Tuning an antibody Fv against catechol 2,3-dioxygenase

Target, catechol 2,3-dioxygenase from Geodermatophilus: MDVAVVSVPVSDQEAAVRFWTGTAGLQVLADAEFAPGVRWVQVGVLGAATSLSLVTWFERMPPGSLQGVVFEVDDVDAAYARLSAAGLRFEGPLTTEAWGRQAVFRDPDGNGFVLSGRAPR

Starting Fv (heavy chain H: and light chain L:, each numbered sequentially; target residues have no prefix): VH: QVQLPESGPRLVKPSETLSLTCSVSGESMNIDFSAWTWIRQHPGKGLEWIGNILPSGKAYYSPSLKTRLTISIDTSKNQFYLRLNSATAADTAVYYCARFQFRFDPRTFTFELSQVWGQGTTVTVSS VL: DIVMTQSPLSLPVTPGEPASISCRSSQSYVNSLGDNLLDWYLQKPGQSPQLLIYLASTRASGVPDRFSGSGSGTYFTLKISRVEAEDVGVYYCMQANSTGYTFGQGTKVEIK

All structures and binding outcomes here were predicted by computation, and none was measured.

1. The first candidate combined H:N52Y, H:F102L, L:N31R and L:L37N, and the predicted verdict was weaker binding. In the starting design, H:Asn52 and L:Asn31 hydrogen-bonded to the backbone of Pro36 and Asp31 respectively, while H:Phe102 lay against Phe34, Val38 and Trp40. Bulkier residues may not have fitted where the short amides did, but the candidate could not be placed reliably. The starting design remained the incumbent.

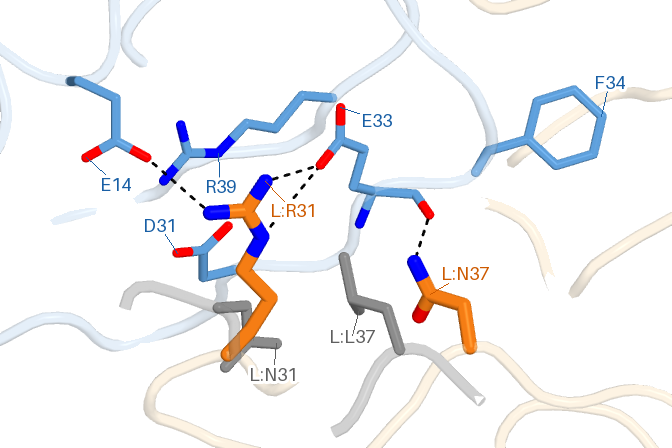
L:N31R and L:L37N are shown with Asp31, Glu33 and Phe34, with old side chains gray, new ones orange and target residues blue. Throughout, dashed lines are the polar contacts of just the one model drawn; the text goes by what most predictions agree on, which may be fewer bonds.

2. The computed effect of H:L54T, L:Y29F and L:L33E was neutral. L:Glu33 gave up the leucine's contacts with Val28 and Ala30 but reached Ala32 and hydrogen-bonded to the Asp31 backbone, while H:Thr54 only grazed Gly37. The pose shifted, gains and losses apparently cancelled, and the incumbent stayed.

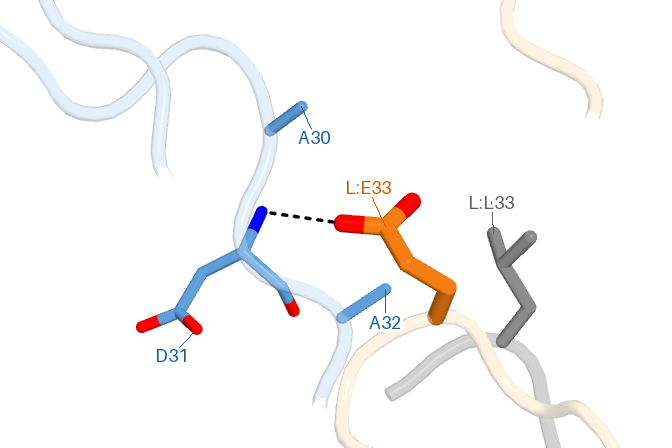
L:L33E is shown with Ala30, Asp31 and Ala32, the old binder overlaid on the new pose.

3. For H:F33H, H:S34N and H:F102R, the prediction in short was worse binding. The two phenylalanines had together covered Phe34, Val38, Trp40 and Trp57. Polar or charged groups would plausibly suit that greasy surface poorly, though there was no trustworthy pose to check this against.

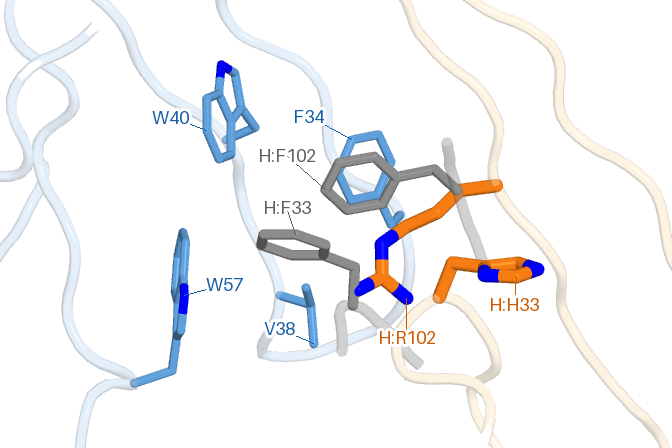
H:F102R and H:F33H are shown with Phe34, Val38, Trp40 and Trp57.

4. With H:A35P, H:L54K, H:F104L and L:S32I, the model expected binding to fall sharply. L:Ser32 had hydrogen-bonded to Asp31 and Arg39, which an isoleucine side chain cannot do, and the proline may have strained CDR-H1. The candidate's placement was uncertain, so both explanations were conjecture.

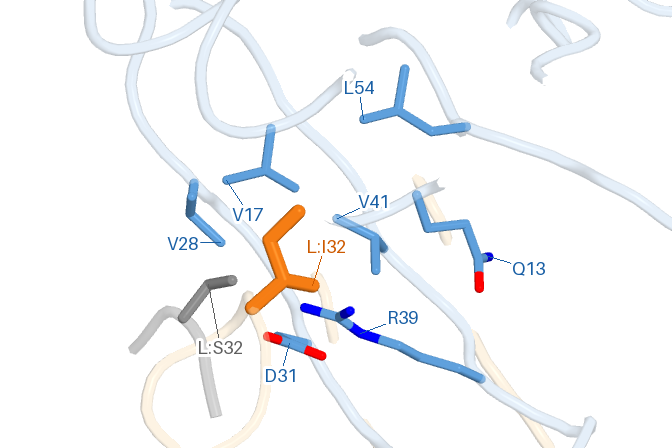
L:S32I is shown with Val28, Asp31 and Arg39, the candidate overlaid on the earlier pose.

5. Predicted affinity after H:S56N, H:F104I and H:F111L stayed about level with the incumbent's. H:Ile104 still touched Trp40, H:Leu111 kept Ala32 but lost Phe34, and H:Asn56 found Glu59. Smaller hydrophobic residues seemed tolerable at these two CDR-H3 positions, but the changes were not kept.

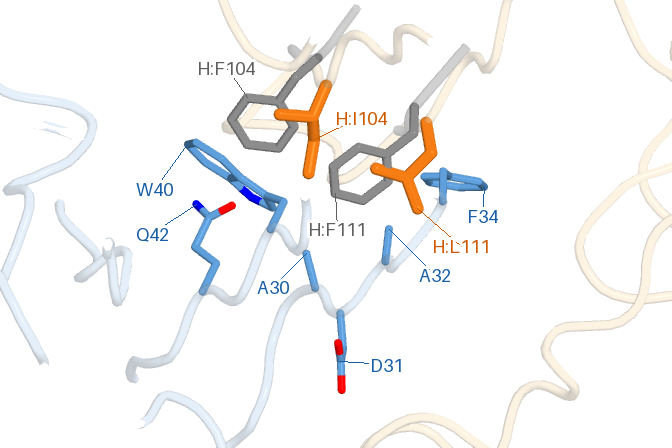
H:F111L and H:F104I are shown with Ala32, Phe34 and Trp40.

6. The candidate with H:I31F, H:D32A and L:D35F was predicted to bind more strongly and became the incumbent. L:Asp35 had sat at the edge of Asp31, whereas L:Phe35 packed against Phe34. Both new CDR-H1 residues merely brushed Trp57. The pose shifted, with H:Phe104 taking over Phe34 from H:Phe102. Trading an acid near another acid for an aromatic contact may have helped, although no change was tested alone.

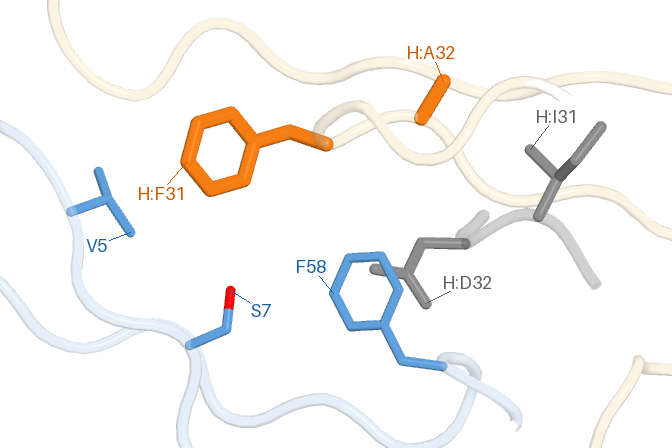
H:I31F and H:D32A are shown with Val5, Ser7 and Phe58, the old binder overlaid on the new pose.

7. Next came L:N31D, L:F35V and L:Y101I, and the model judged them destabilizing for binding. L:Asp31 lost the asparagine's hydrogen bond to the Glu33 backbone, perhaps because a carboxylate cannot act as a donor. L:Val35 fell short of Phe34, and L:Ile101 kept Pro36 but let go of Ala35.

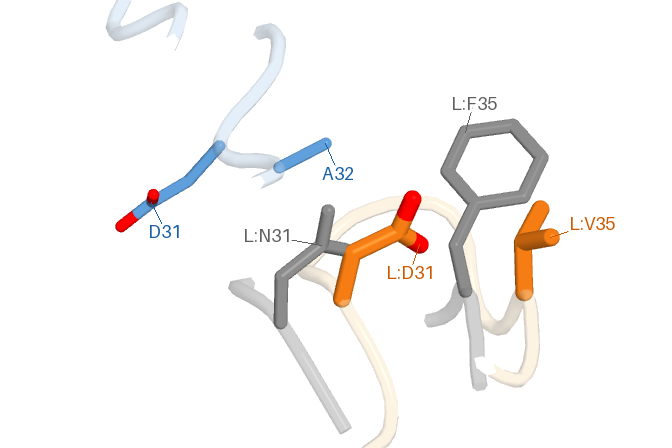
L:N31D and L:F35V are shown with Asp31 and Ala32, the old binder overlaid on the new pose.

8. The modelled effect of H:S56G, H:F104A and L:L55M was neutral, and the incumbent stood. H:Ala104 retained Trp40 but lost Ala30 and Phe34, while L:Met55 met Phe34 as the leucine had. Compensation may have come from H:Phe102 returning to Phe34, a main-chain hydrogen bond between H:Gly56 and Trp57, and a salt bridge from H:Arg107 to Asp2.

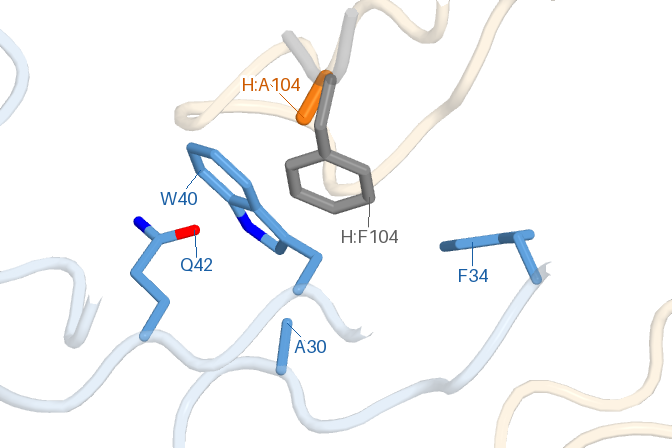
H:F104A is shown with Ala30, Phe34, Trp40 and Gln42.

9. For H:P55G, H:Y60P, L:S32T and L:L37Y, the short version was much worse predicted binding. L:Tyr37 gained a hydrogen bond to the Glu33 backbone, but L:Phe35 and L:Leu55 both came off Phe34, possibly crowded out by the new ring. L:Thr32 lost the serine's bond to the Asp31 backbone, and H:Pro60 did not reproduce the tyrosine's packing over Pro36 and Gly37.

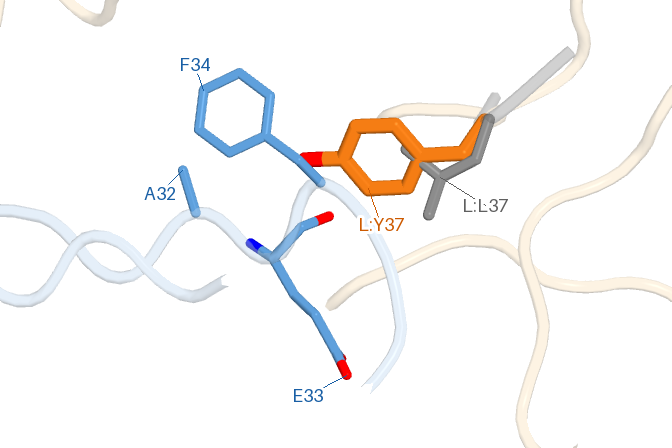
L:L37Y is shown with Ala32, Glu33 and Phe34.

10. With H:F33M, H:F111W and L:F35L, the model expected binding to fall. All three replacements kept their partners, and H:Trp111 added Trp40, so the local contacts did not explain the result. Nearby, H:Phe104 lost Phe34 and H:Phe109 lost Ala30, suggesting that CDR-H3 sat less well.

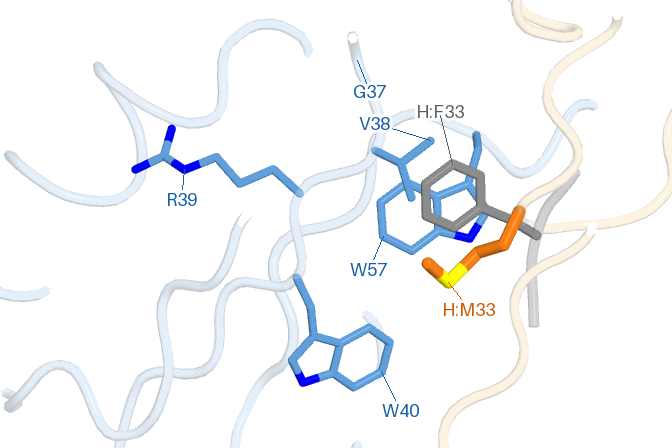
H:F33M is shown with Val38, Trp40 and Trp57.

11. Computed affinity after H:F33A, H:S56N, H:F111V and L:T99S increased, making this the new incumbent. Where the serine had only skimmed Thr56, H:Asn56 hydrogen-bonded to the backbone of Thr56 and Trp57. H:Ala33 still reached Trp57, H:Val111 still reached Phe34, and H:Arg107 paired with Asp2; L:Ser99 made no lasting contact. The same asparagine had appeared in candidate 5 without a net gain, so any benefit probably depended on the shifted pose or the accompanying changes.

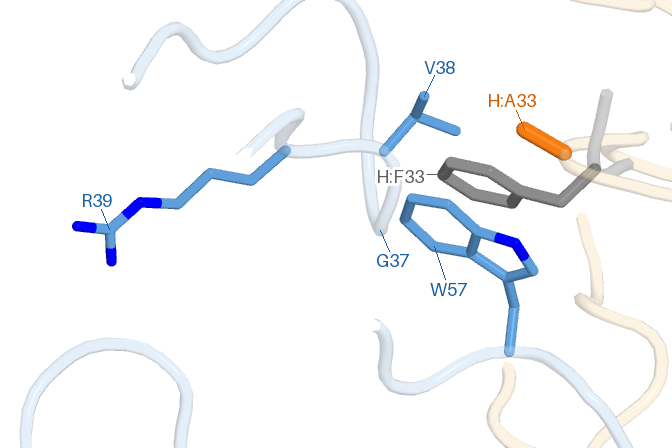
H:F33A is shown with Gly37, Val38, Arg39 and Trp57.

12. The candidate with H:A32L, H:F102G and L:Y101L was predicted to bind far less strongly. H:Phe102 had rested on Phe34, Ala35 and Val38, and glycine left almost none of that contact. The pose moved and H:Asn56 lost its bond to Thr56. New packing of H:Leu32 on Trp57 and Phe58 apparently could not make up for these losses.

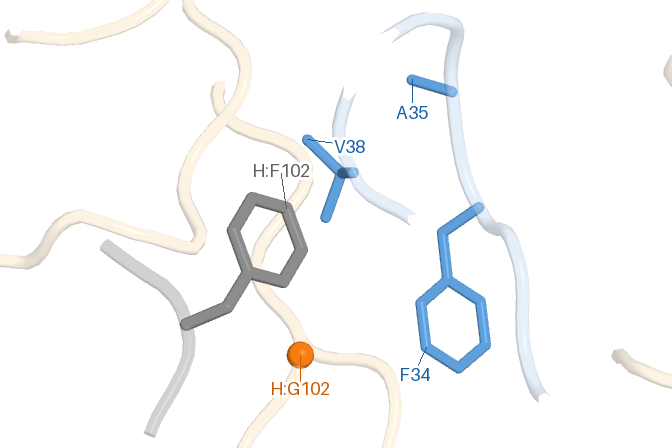
H:F102G is shown with Phe34, Ala35 and Val38.

13. The changes H:L54Y, H:N56Y, H:F104R and L:L33E drew a computed verdict of weaker binding. H:Tyr56 touched Thr56 and Trp57 without the asparagine's hydrogen bonds. H:Tyr54 bonded to the Pro36 backbone, but H:Asn52 and H:Trp49 lost their hold on that residue, so this looked like a poor exchange. H:Arg104 lost Val38 and brought a charge against Phe34 and Trp40.

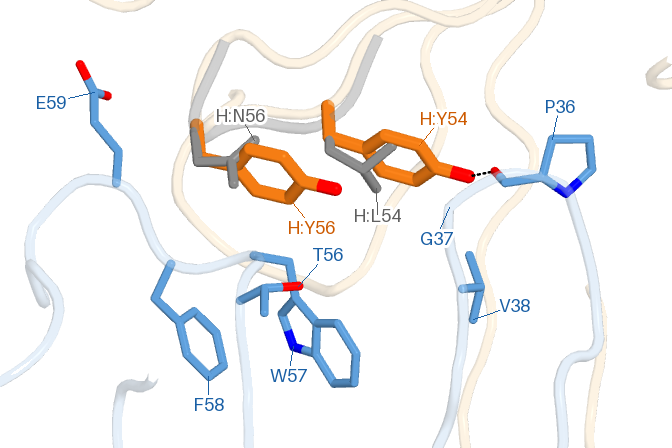
H:N56Y and H:L54Y are shown with Pro36, Gly37, Thr56 and Trp57.

14. The predicted effect of H:F102L, L:N31L, L:L33Q and L:G100I was strongly detrimental. H:Leu102 kept Phe34 and Val38 but exchanged Ala35 for Trp57 in a shifted pose. L:Leu31 lacked the amide that had presumably held the Glu33 backbone, and the bonds from H:Asn56 to Thr56 and H:Thr75 to Glu59 also went. Losing polar anchors on both chains was a plausible cause.

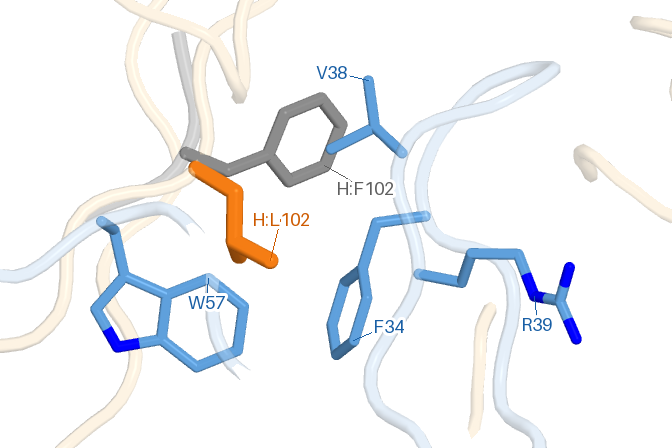
H:F102L is shown with Phe34, Val38 and Trp57, the old binder overlaid on the new pose.

15. Modelled affinity after H:P55F, H:N56L, H:V111A and L:F35Y dropped far below the incumbent's. The Fv took a different pose, in which neither H:Ala111 nor L:Tyr35 held Phe34, and H:Leu56 lay on Phe58 without the former backbone bonds. With so much rearranged, cause could not be separated from consequence.

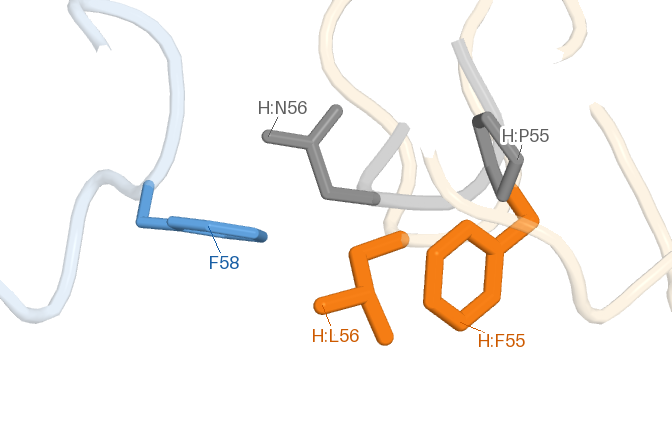
H:N56L and H:P55F are shown with Phe58, the old binder overlaid on the new pose.

16. With H:P55S, H:D105H and H:Q115A, the model expected binding to rise, and the changes were kept. Direct contacts explained little: H:Ser55 grazed Trp57 and Glu59 as the proline had, H:His105 just reached Trp40, and H:Ala115 stayed clear of the target. H:Arg107, however, gained hydrogen bonds to the backbone of Val3 and Ala49. Removing the nearby aspartate may have freed it to engage the target more fully.

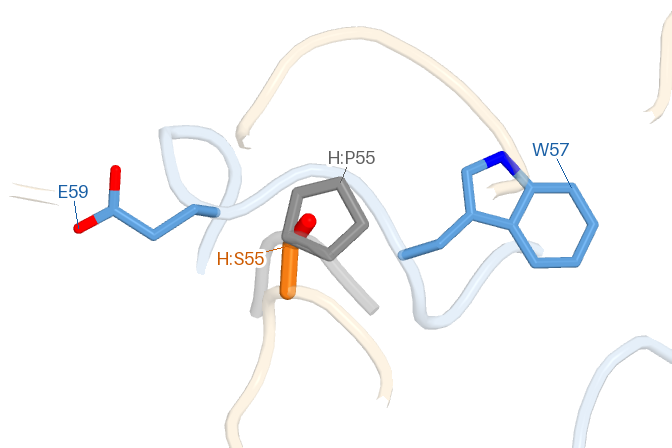
H:P55S is shown with Trp57 and Glu59.

Candidate 16 was the best overall, carrying its own changes along with those of candidates 6 and 11. Its interface was confidently modelled, and its predicted binding was far better than the starting design's.

Final sequence: VH: QVQLPESGPRLVKPSETLSLTCSVSGESMNFAASAWTWIRQHPGKGLEWIGNILSNGKAYYSPSLKTRLTISIDTSKNQFYLRLNSATAADTAVYYCARFQFRFHPRTFTVELSAVWGQGTTVTVSS VL: DIVMTQSPLSLPVTPGEPASISCRSSQSYVNSLGFNLLDWYLQKPGQSPQLLIYLASTRASGVPDRFSGSGSGTYFTLKISRVEAEDVGVYYCMQANSSGYTFGQGTKVEIK

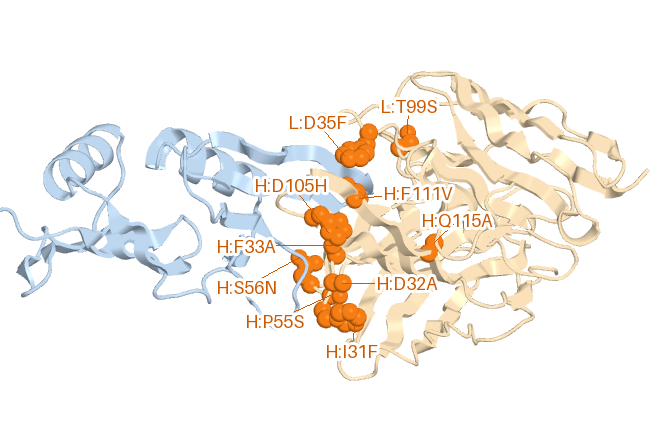
The whole final complex is shown with the target pale blue, the binder pale orange and the side chains that differ from the start as orange spheres.

Against this target, the predictions favored hydrophobic cover over Phe34, Val38 and Trp40. H:Phe102 and H:Phe104 supplied much of it, with H:Val111, L:Phe35, L:Leu37 and L:Leu55 also gathered around Phe34. Every candidate that replaced H:Phe102 or L:Phe35 fared worse, although always alongside other changes. Bulk was not needed everywhere: alanine served at H:33, valine served at H:111, and H:104 accepted smaller nonpolar residues in some combinations.

Around that patch, the predictions favored short polar side chains bonding to the target's backbone: H:Asn52 to Pro36, H:Asn56 to Thr56, L:Asn31 to Glu33 and L:Ser32 to Asp31. They also favored keeping H:Tyr60 and L:Tyr101 on Pro36, and H:Arg107 beside Asp2. They disfavored combinations that put charge on the hydrophobic patch, stripped the ring from H:102, or swapped those short hydrogen-bonding residues for bulky or greasy ones.